Client: How does a small helical binder grip a surface of strands and loops where flexible, greasy methionines lie among histidines and charged side chains? My target is the copper chaperone PCu(A)C from Brevundimonas.

The target sequence: MKRLFALTALSAAALALAACGQPAEKSTEAAKDAAVAPGTVQVADAWCRPTPNGAKVGGCYLTLTAGSDDRLVSVSTALAQSAEVHEMKMENGIMSMAHLHDGLPLPAGTPVELKPGGNHIMLMGLRDPLVDGRIASFTLTFEKAGPISVHAAIKQPPVVDSEE

The starting binder, 83 residues long: DLNKMFFALEEQFDTFPPKTSAEYKLLLKVIKKAHKAAKKKVKEMEENGDDEKDIKDQRGLANAHKDLYDKVLDDYKKYLKAN

Structure prediction before any mutation:
Amino acid sequence: MKRLFALTALSAAALALAACGQPAEKSTEAAKDAAVAPGTVQVADAWCRPTPNGAKVGGCYLTLTAGSDDRLVSVSTALAQSAEVHEMKMENGIMSMAHLHDGLPLPAGTPVELKPGGNHIMLMGLRDPLVDGRIASFTLTFEKAGPISVHAAIKQPPVVDSEE
Amino acid sequence: DLNKMFFALEEQFDTFPPKTSAEYKLLLKVIKKAHKAAKKKVKEMEENGDDEKDIKDQRGLANAHKDLYDKVLDDYKKYLKAN
């Protein structure tokens, strides 16, 4: 009996770990709920189209899934004078392409796809061609998640017409 | 912006850039029809009293289709001269 409550005192000494250095609990405050908290965005399937000779405009595509309601606000890259998120529309035969001035909404948990003929990242004033087999790097800035670096493969979209 | 319009053609048309006289003529027809539709939309917006910024943007879009038409027509003339 006497030794059992001494072990209980040793359990209280294990709680003294908390007293010994609250510093270990510092990592608790930093890495834990904040690291996994809403306000992250996952980027998947990032790629850019190779540019024809002399092209000054490039297109990049990817899928964004936000952990909480977020918004893609801006794009930057060293590859071009500017980069923007654009919407492509075809209405009554009219081709319209509009900069999403208010950014691209990302509903929590819903994959948002940027693809040819839809929403896309437009690179304007390309400094050099986008070359098949290389990597295009750019930064996406989100309203909540902040800046995220993307490394996109430069490749042609899949073509299923193999008989030609 | 002409560069943006060329990007739009690449996204929408598998036959861009045109390689034959028939492809050029079809593309010019499509762009001309789009330009006329865009101008008609501007007039409708003006008659409806739409917001001035939206009307200005629609005029810009109509002008972009005109500039695209003129550029593709110029390219077609060069194609005919070379072929």

Consultant: It has to bury nonpolar surface without leaving charges poorly paired, and the starting binder has no reliably predicted placement on the target. Every structure and binding effect here is computed, not measured.

Client: Weaker or stronger: the binder with K4M+A34M?

Consultant: Neither, by prediction. These methionines add nonpolar surface to helices 1 and 2, but the binding mode stays uncertain. The start remains the running best.

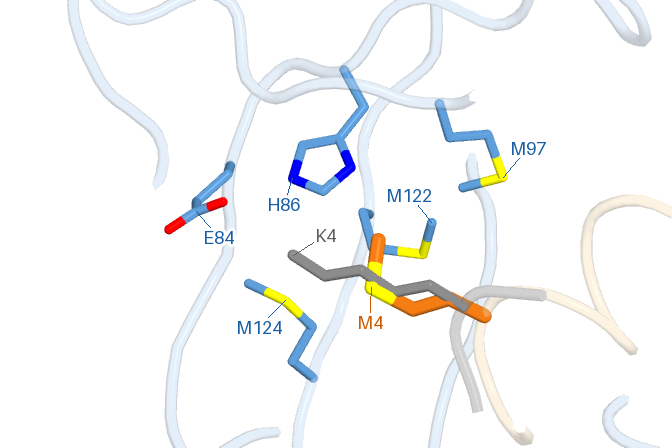
K4M near target E84, H86 and M97, with the old side chain gray, the new one orange and target residues blue. The close-ups each come from a single predicted structure, whose polar contacts are dashed; some don't hold up in repeat predictions, and the text doesn't count them.

Client: What is the expected affinity change for N3Y?

Consultant: A decrease. A small amide on helix 1 becomes a large aromatic ring. Neither version docks convincingly, so contacts cannot say why.

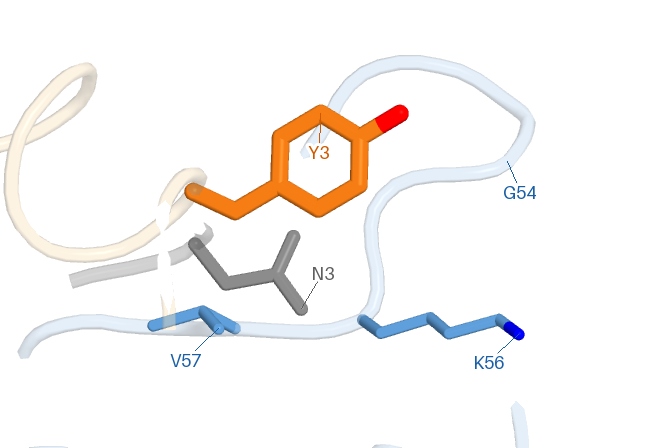
N3Y near target G54, K56 and V57.

Client: Does A8G+A38E bind more tightly or more loosely than the running best?

Consultant: More loosely, in the model. Glycine can destabilize helix 1, and glutamate adds a charge to helix 2, but there is no trustworthy complex to check either against.

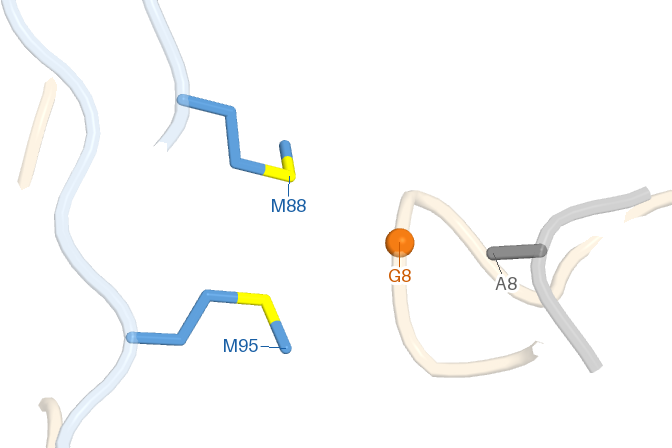
A8G near target M88 and M95, with the old binder laid onto the new pose.

Client: Is L9F+A37L worth pursuing for binding?

Consultant: No, it is predicted to bind worse. Larger hydrophobic side chains on helices 1 and 2 still leave the placement unresolved.

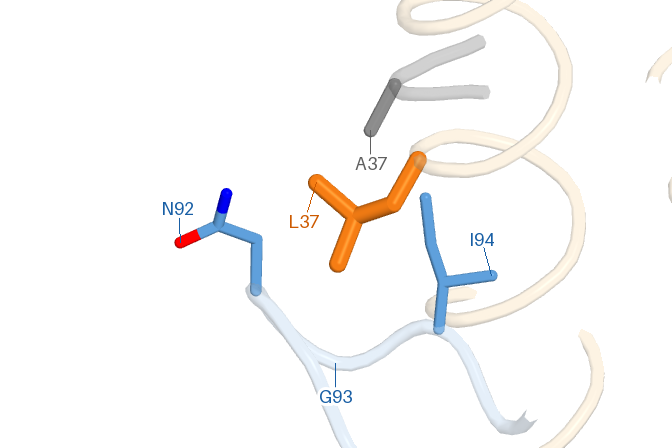
A37L near target N92, G93 and I94.

Client: Weaker or stronger with F7K+L61A?

Consultant: Weaker, as computed. Helix 1 trades a ring for a charge and helix 3 loses most of a leucine. Losing nonpolar surface may matter, though no dependable contacts show it.

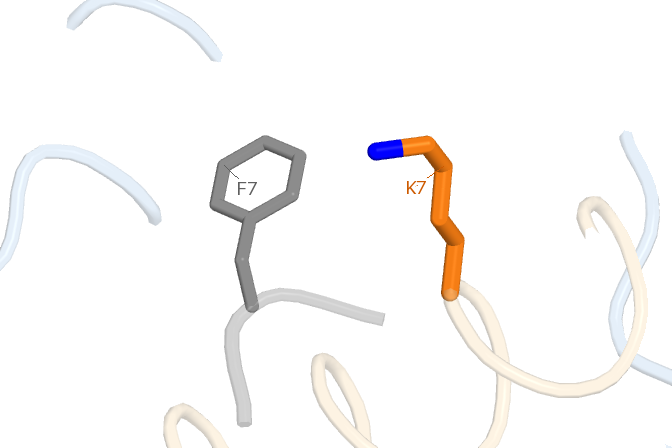
F7K, with the old binder laid onto the new pose and no target residue close enough to draw.

Client: What affinity change is expected for A34N+L61S?

Consultant: A drop. Both new residues are polar and less suited to helices, a possible cost, but docking is again too uncertain to tell.

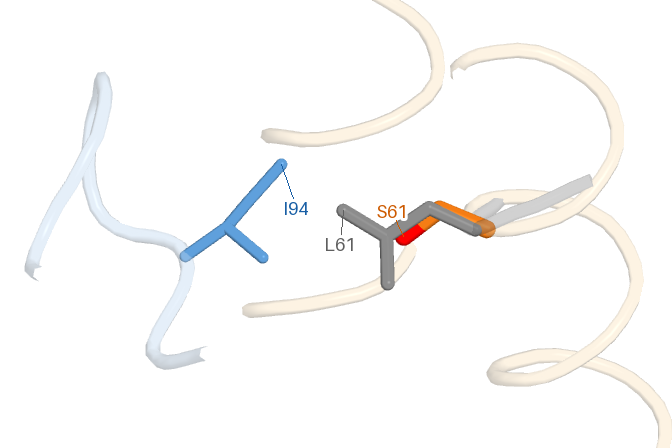
L61S and target I94, with the old binder laid onto the new pose.

Client: Tighter or looser with E10G+A34Q?

Consultant: Looser, the prediction says. Helix 1 gives up a carboxylate for a flexible glycine while helix 2 gains an amide. No clear binding mode emerges, and the start is still the running best.

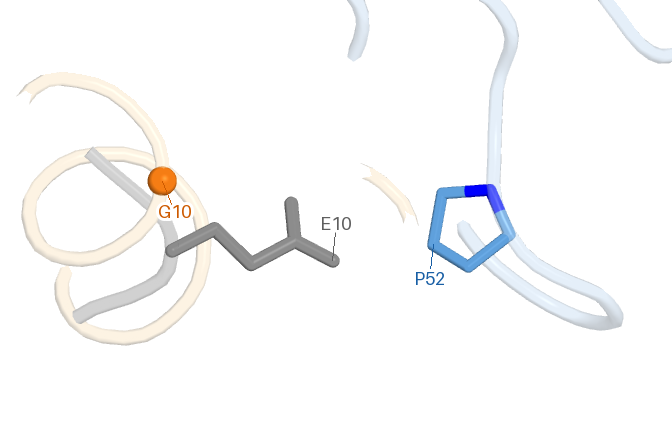
E10G near target P52.

Client: Is E11K+Q58A worth pursuing?

Consultant: Yes, it is predicted to bind better, and a credible complex appears. Binder K11, on helix 1, hydrogen-bonds to target Y61 and lies against target M88 and M95. Its long carbon chain may suit those methionines, although its positive tip is close to the equally positive target R49. Binder A58, on helix 3, makes no lasting contact. The two came together, so neither gets sole credit, and both enter the running best.

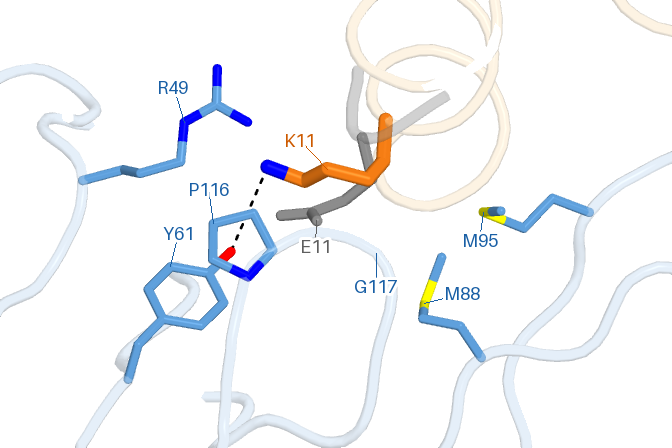
E11K near target R49, Y61, M88 and M95.

Client: Weaker or stronger with D14N+V30M?

Consultant: Weaker in the prediction, and the placement becomes doubtful. Binder D14 on helix 1 forms a salt bridge with target R49, which neutral asparagine cannot do. Binder V30 on helix 2 rests against target I94, where a longer methionine might not fit. Either could be responsible.

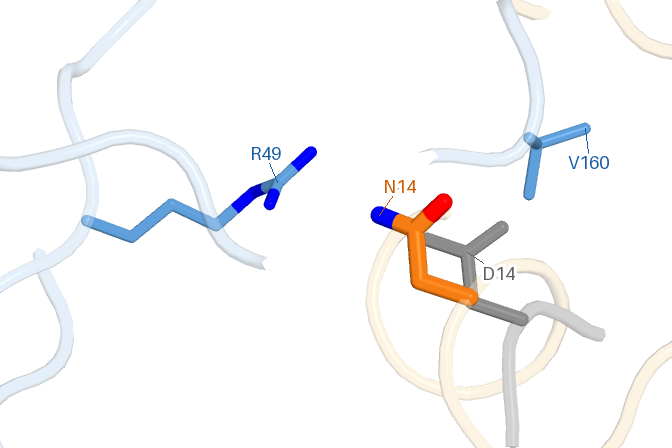
D14N near target R49 and V160.

Client: What is the expected change for K4R+K53R?

Consultant: None to speak of. Binder K4 has a salt bridge to target E84 and touches target H86 and M97, whereas the arginine lies along target M97 and M122. On helix 3, binder K53 sits near the like-charged target K56, while R53 has no consistent contact. A lost attraction and a relieved repulsion may cancel. The running best stands.

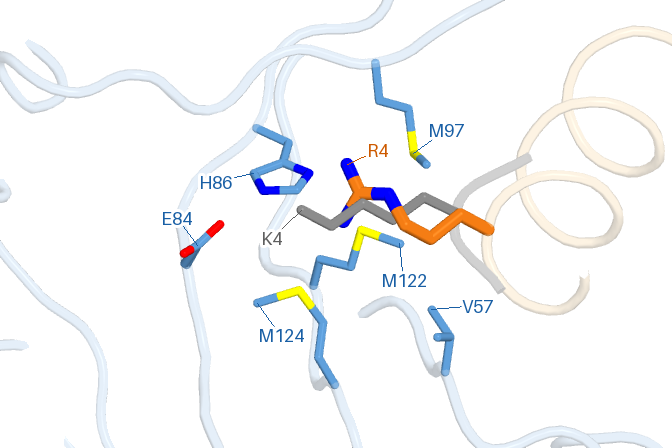
K4R near target E84, H86, M97 and M122.

Client: Does F7V+A64E bind more tightly or more loosely?

Consultant: Much more loosely, by prediction, with no reliable docking left. The ring of binder F7 nestles among target V57, G59, M97, H120 and M122, and valine is probably too short to fill that space. Binder A64 on helix 3 has no regular contact beforehand, but its new charge could share the blame.

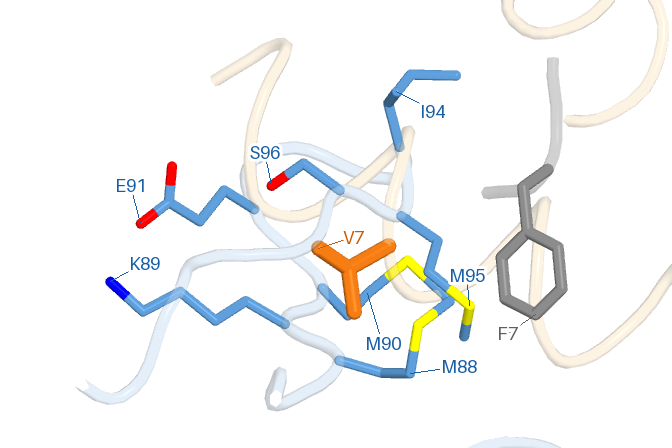
F7V with target M88, M90, I94 and M95, the variant laid onto the earlier design's pose.

Client: Is A8L+G60R worth pursuing?

Consultant: No, predicted binding is worse and the complex turns uncertain. Binder A8 grazes target M88, M95, S96 and M97, and binder G60 on helix 3 skims target N53 and G54. These close approaches may leave no room for larger side chains.

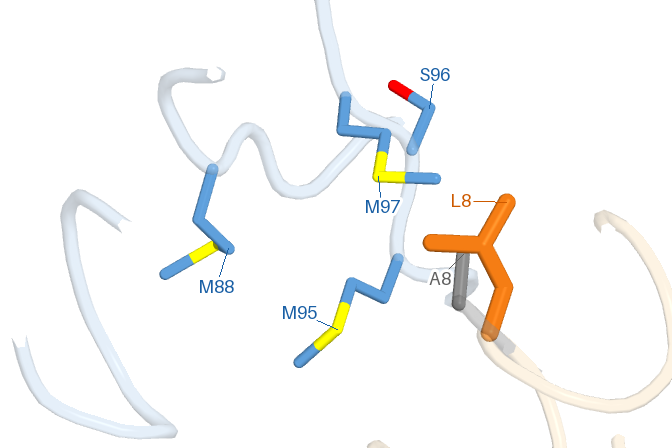
A8L near target M88, M95, S96 and M97.

Client: Weaker or stronger with F16Y+K53Y?

Consultant: Weaker, as modelled, without a settled placement. Binder F16, in a loop, leans on target M95, a nonpolar partner that may not welcome a hydroxyl. The other tyrosine removes a positive charge near target K56, but any benefit fails to show.

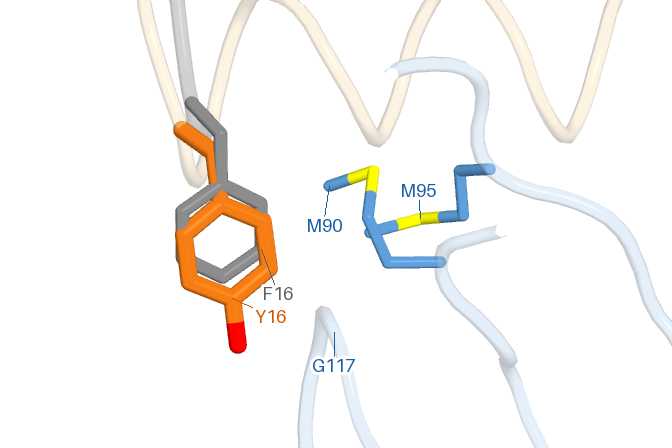
F16Y near target M90, M95 and G117.

Client: What affinity change is expected for L9M+K53Y?

Consultant: A decrease, and the docking is again unreliable. Binder L9 only brushes target I94, and methionine is a mild swap. K53Y is common to this round and the previous one, making it a suspect, though it is not tested alone.

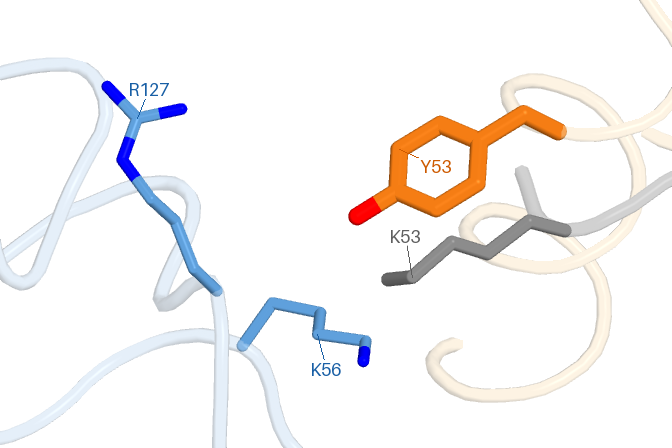
K53Y near target K56 and R127.

Client: Tighter or looser with K4E?

Consultant: Looser, by prediction. The salt bridge to target E84 goes, and binder E4 lies against target M97 and M122, while binder K11 gains nonpolar contact with target Y61. Arginine also lost that bridge, in a pair with no net cost, so the likelier problem is a negative charge near target E84.

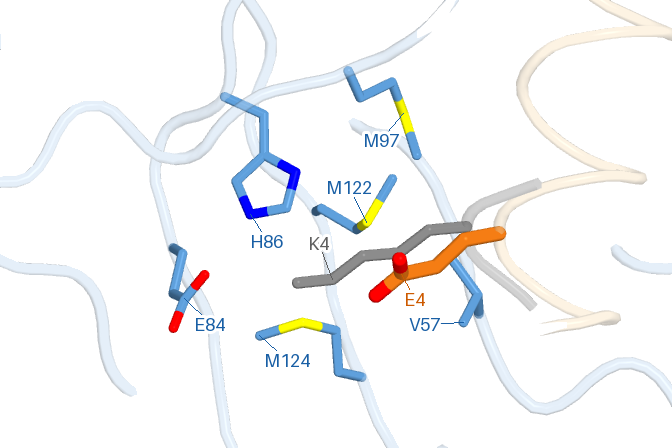
K4E near target E84, H86, M97 and M122.

Client: Is L9Y worth pursuing?

Consultant: Yes, it is predicted to bind better and joins the running best. Both leucine and tyrosine make only glancing contact with target I94, so the contacts do not explain the gain.

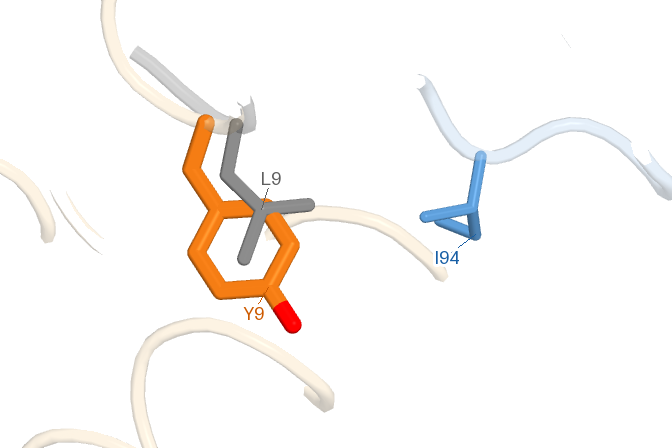
L9Y near target I94.

Client: Weaker or stronger with Y9L+K11V?

Consultant: Much stronger in the prediction, and this becomes the running best. Binder K11 has a hydrogen bond to target Y61 and touches target M88 and M97. Valine gives up that bond and fits against target R49, M88 and P116. Elsewhere, binder F7 loses contact with target V57, and binder T15 with target G117.

Position 9 returns to leucine, still just brushing target I94. Since the earlier design with L9 and K11 differs only at position 11, the gain points to valine. I infer that a compact, uncharged side chain suits this nonpolar spot and avoids setting a positive charge beside target R49.

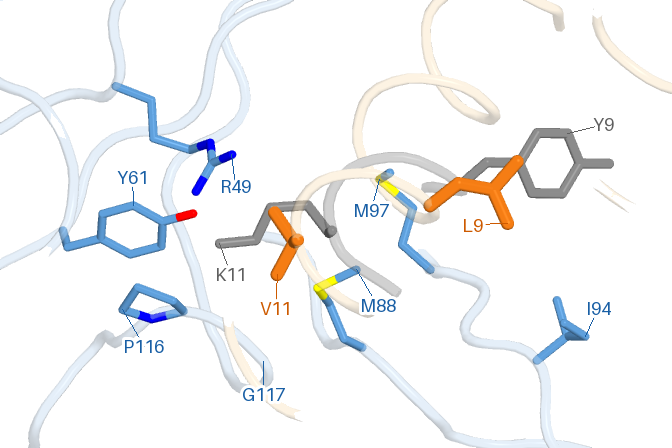
K11V and Y9L near target R49, M88, I94 and P116.

Client: What is the expected change for L27V+L61I?

Consultant: Essentially none. Binder position 27 on helix 2 is at the fringe of target I94 with either residue. Binder L61 touches target A55, and isoleucine reaches target G54 as well. These conservative swaps seem tolerated, but are not carried forward.

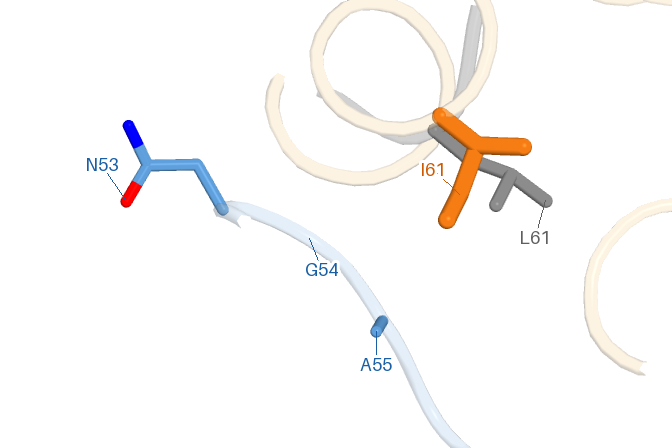
L61I near target N53, G54 and A55.

Client: Which design is best overall?

Consultant: The one from the Y9L+K11V round. It differs from the start only by E11V+Q58A, yet is predicted to bind far better, with a confidently modelled interface.

Its sequence: DLNKMFFALEVQFDTFPPKTSAEYKLLLKVIKKAHKAAKKKVKEMEENGDDEKDIKDARGLANAHKDLYDKVLDDYKKYLKAN

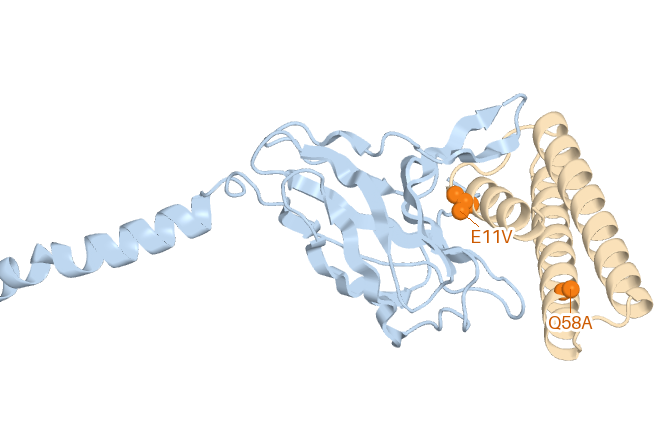
The whole final complex, with the target pale blue, the binder pale orange and the side chains changed from the start as orange spheres.

Client: What does this target want from a binder?

Consultant: The predictions favor an interface built around helix 1. The best-supported choice is a compact hydrophobic residue at binder position 11, against target R49, M88 and P116. The model also has an aromatic ring, binder F7, against target G59, M97, H120 and M122, and two acids, binder E10 and D14, forming salt bridges with target R49. Binder Q12 hydrogen-bonds to the backbone of target G93 and M95, and binder N3 to that of target K56.

Around these, nonpolar side chains cover the edges: binder F16 on target M95, binder L26 and V30 on target I94, and binder F6, L61 and A64 on target P52 or A55. Binder D57 pairs with target K56. Several of these positions were never varied, so their roles rest on the modelled structure.

The predictions argue against an acid at binder position 4 and prefer valine to either charged residue tried at 11. More tentatively, because the evidence comes from paired substitutions, they disfavor shrinking binder F7, neutralizing binder E10 or D14, enlarging binder A8 or G60, and placing tyrosine at binder position 53.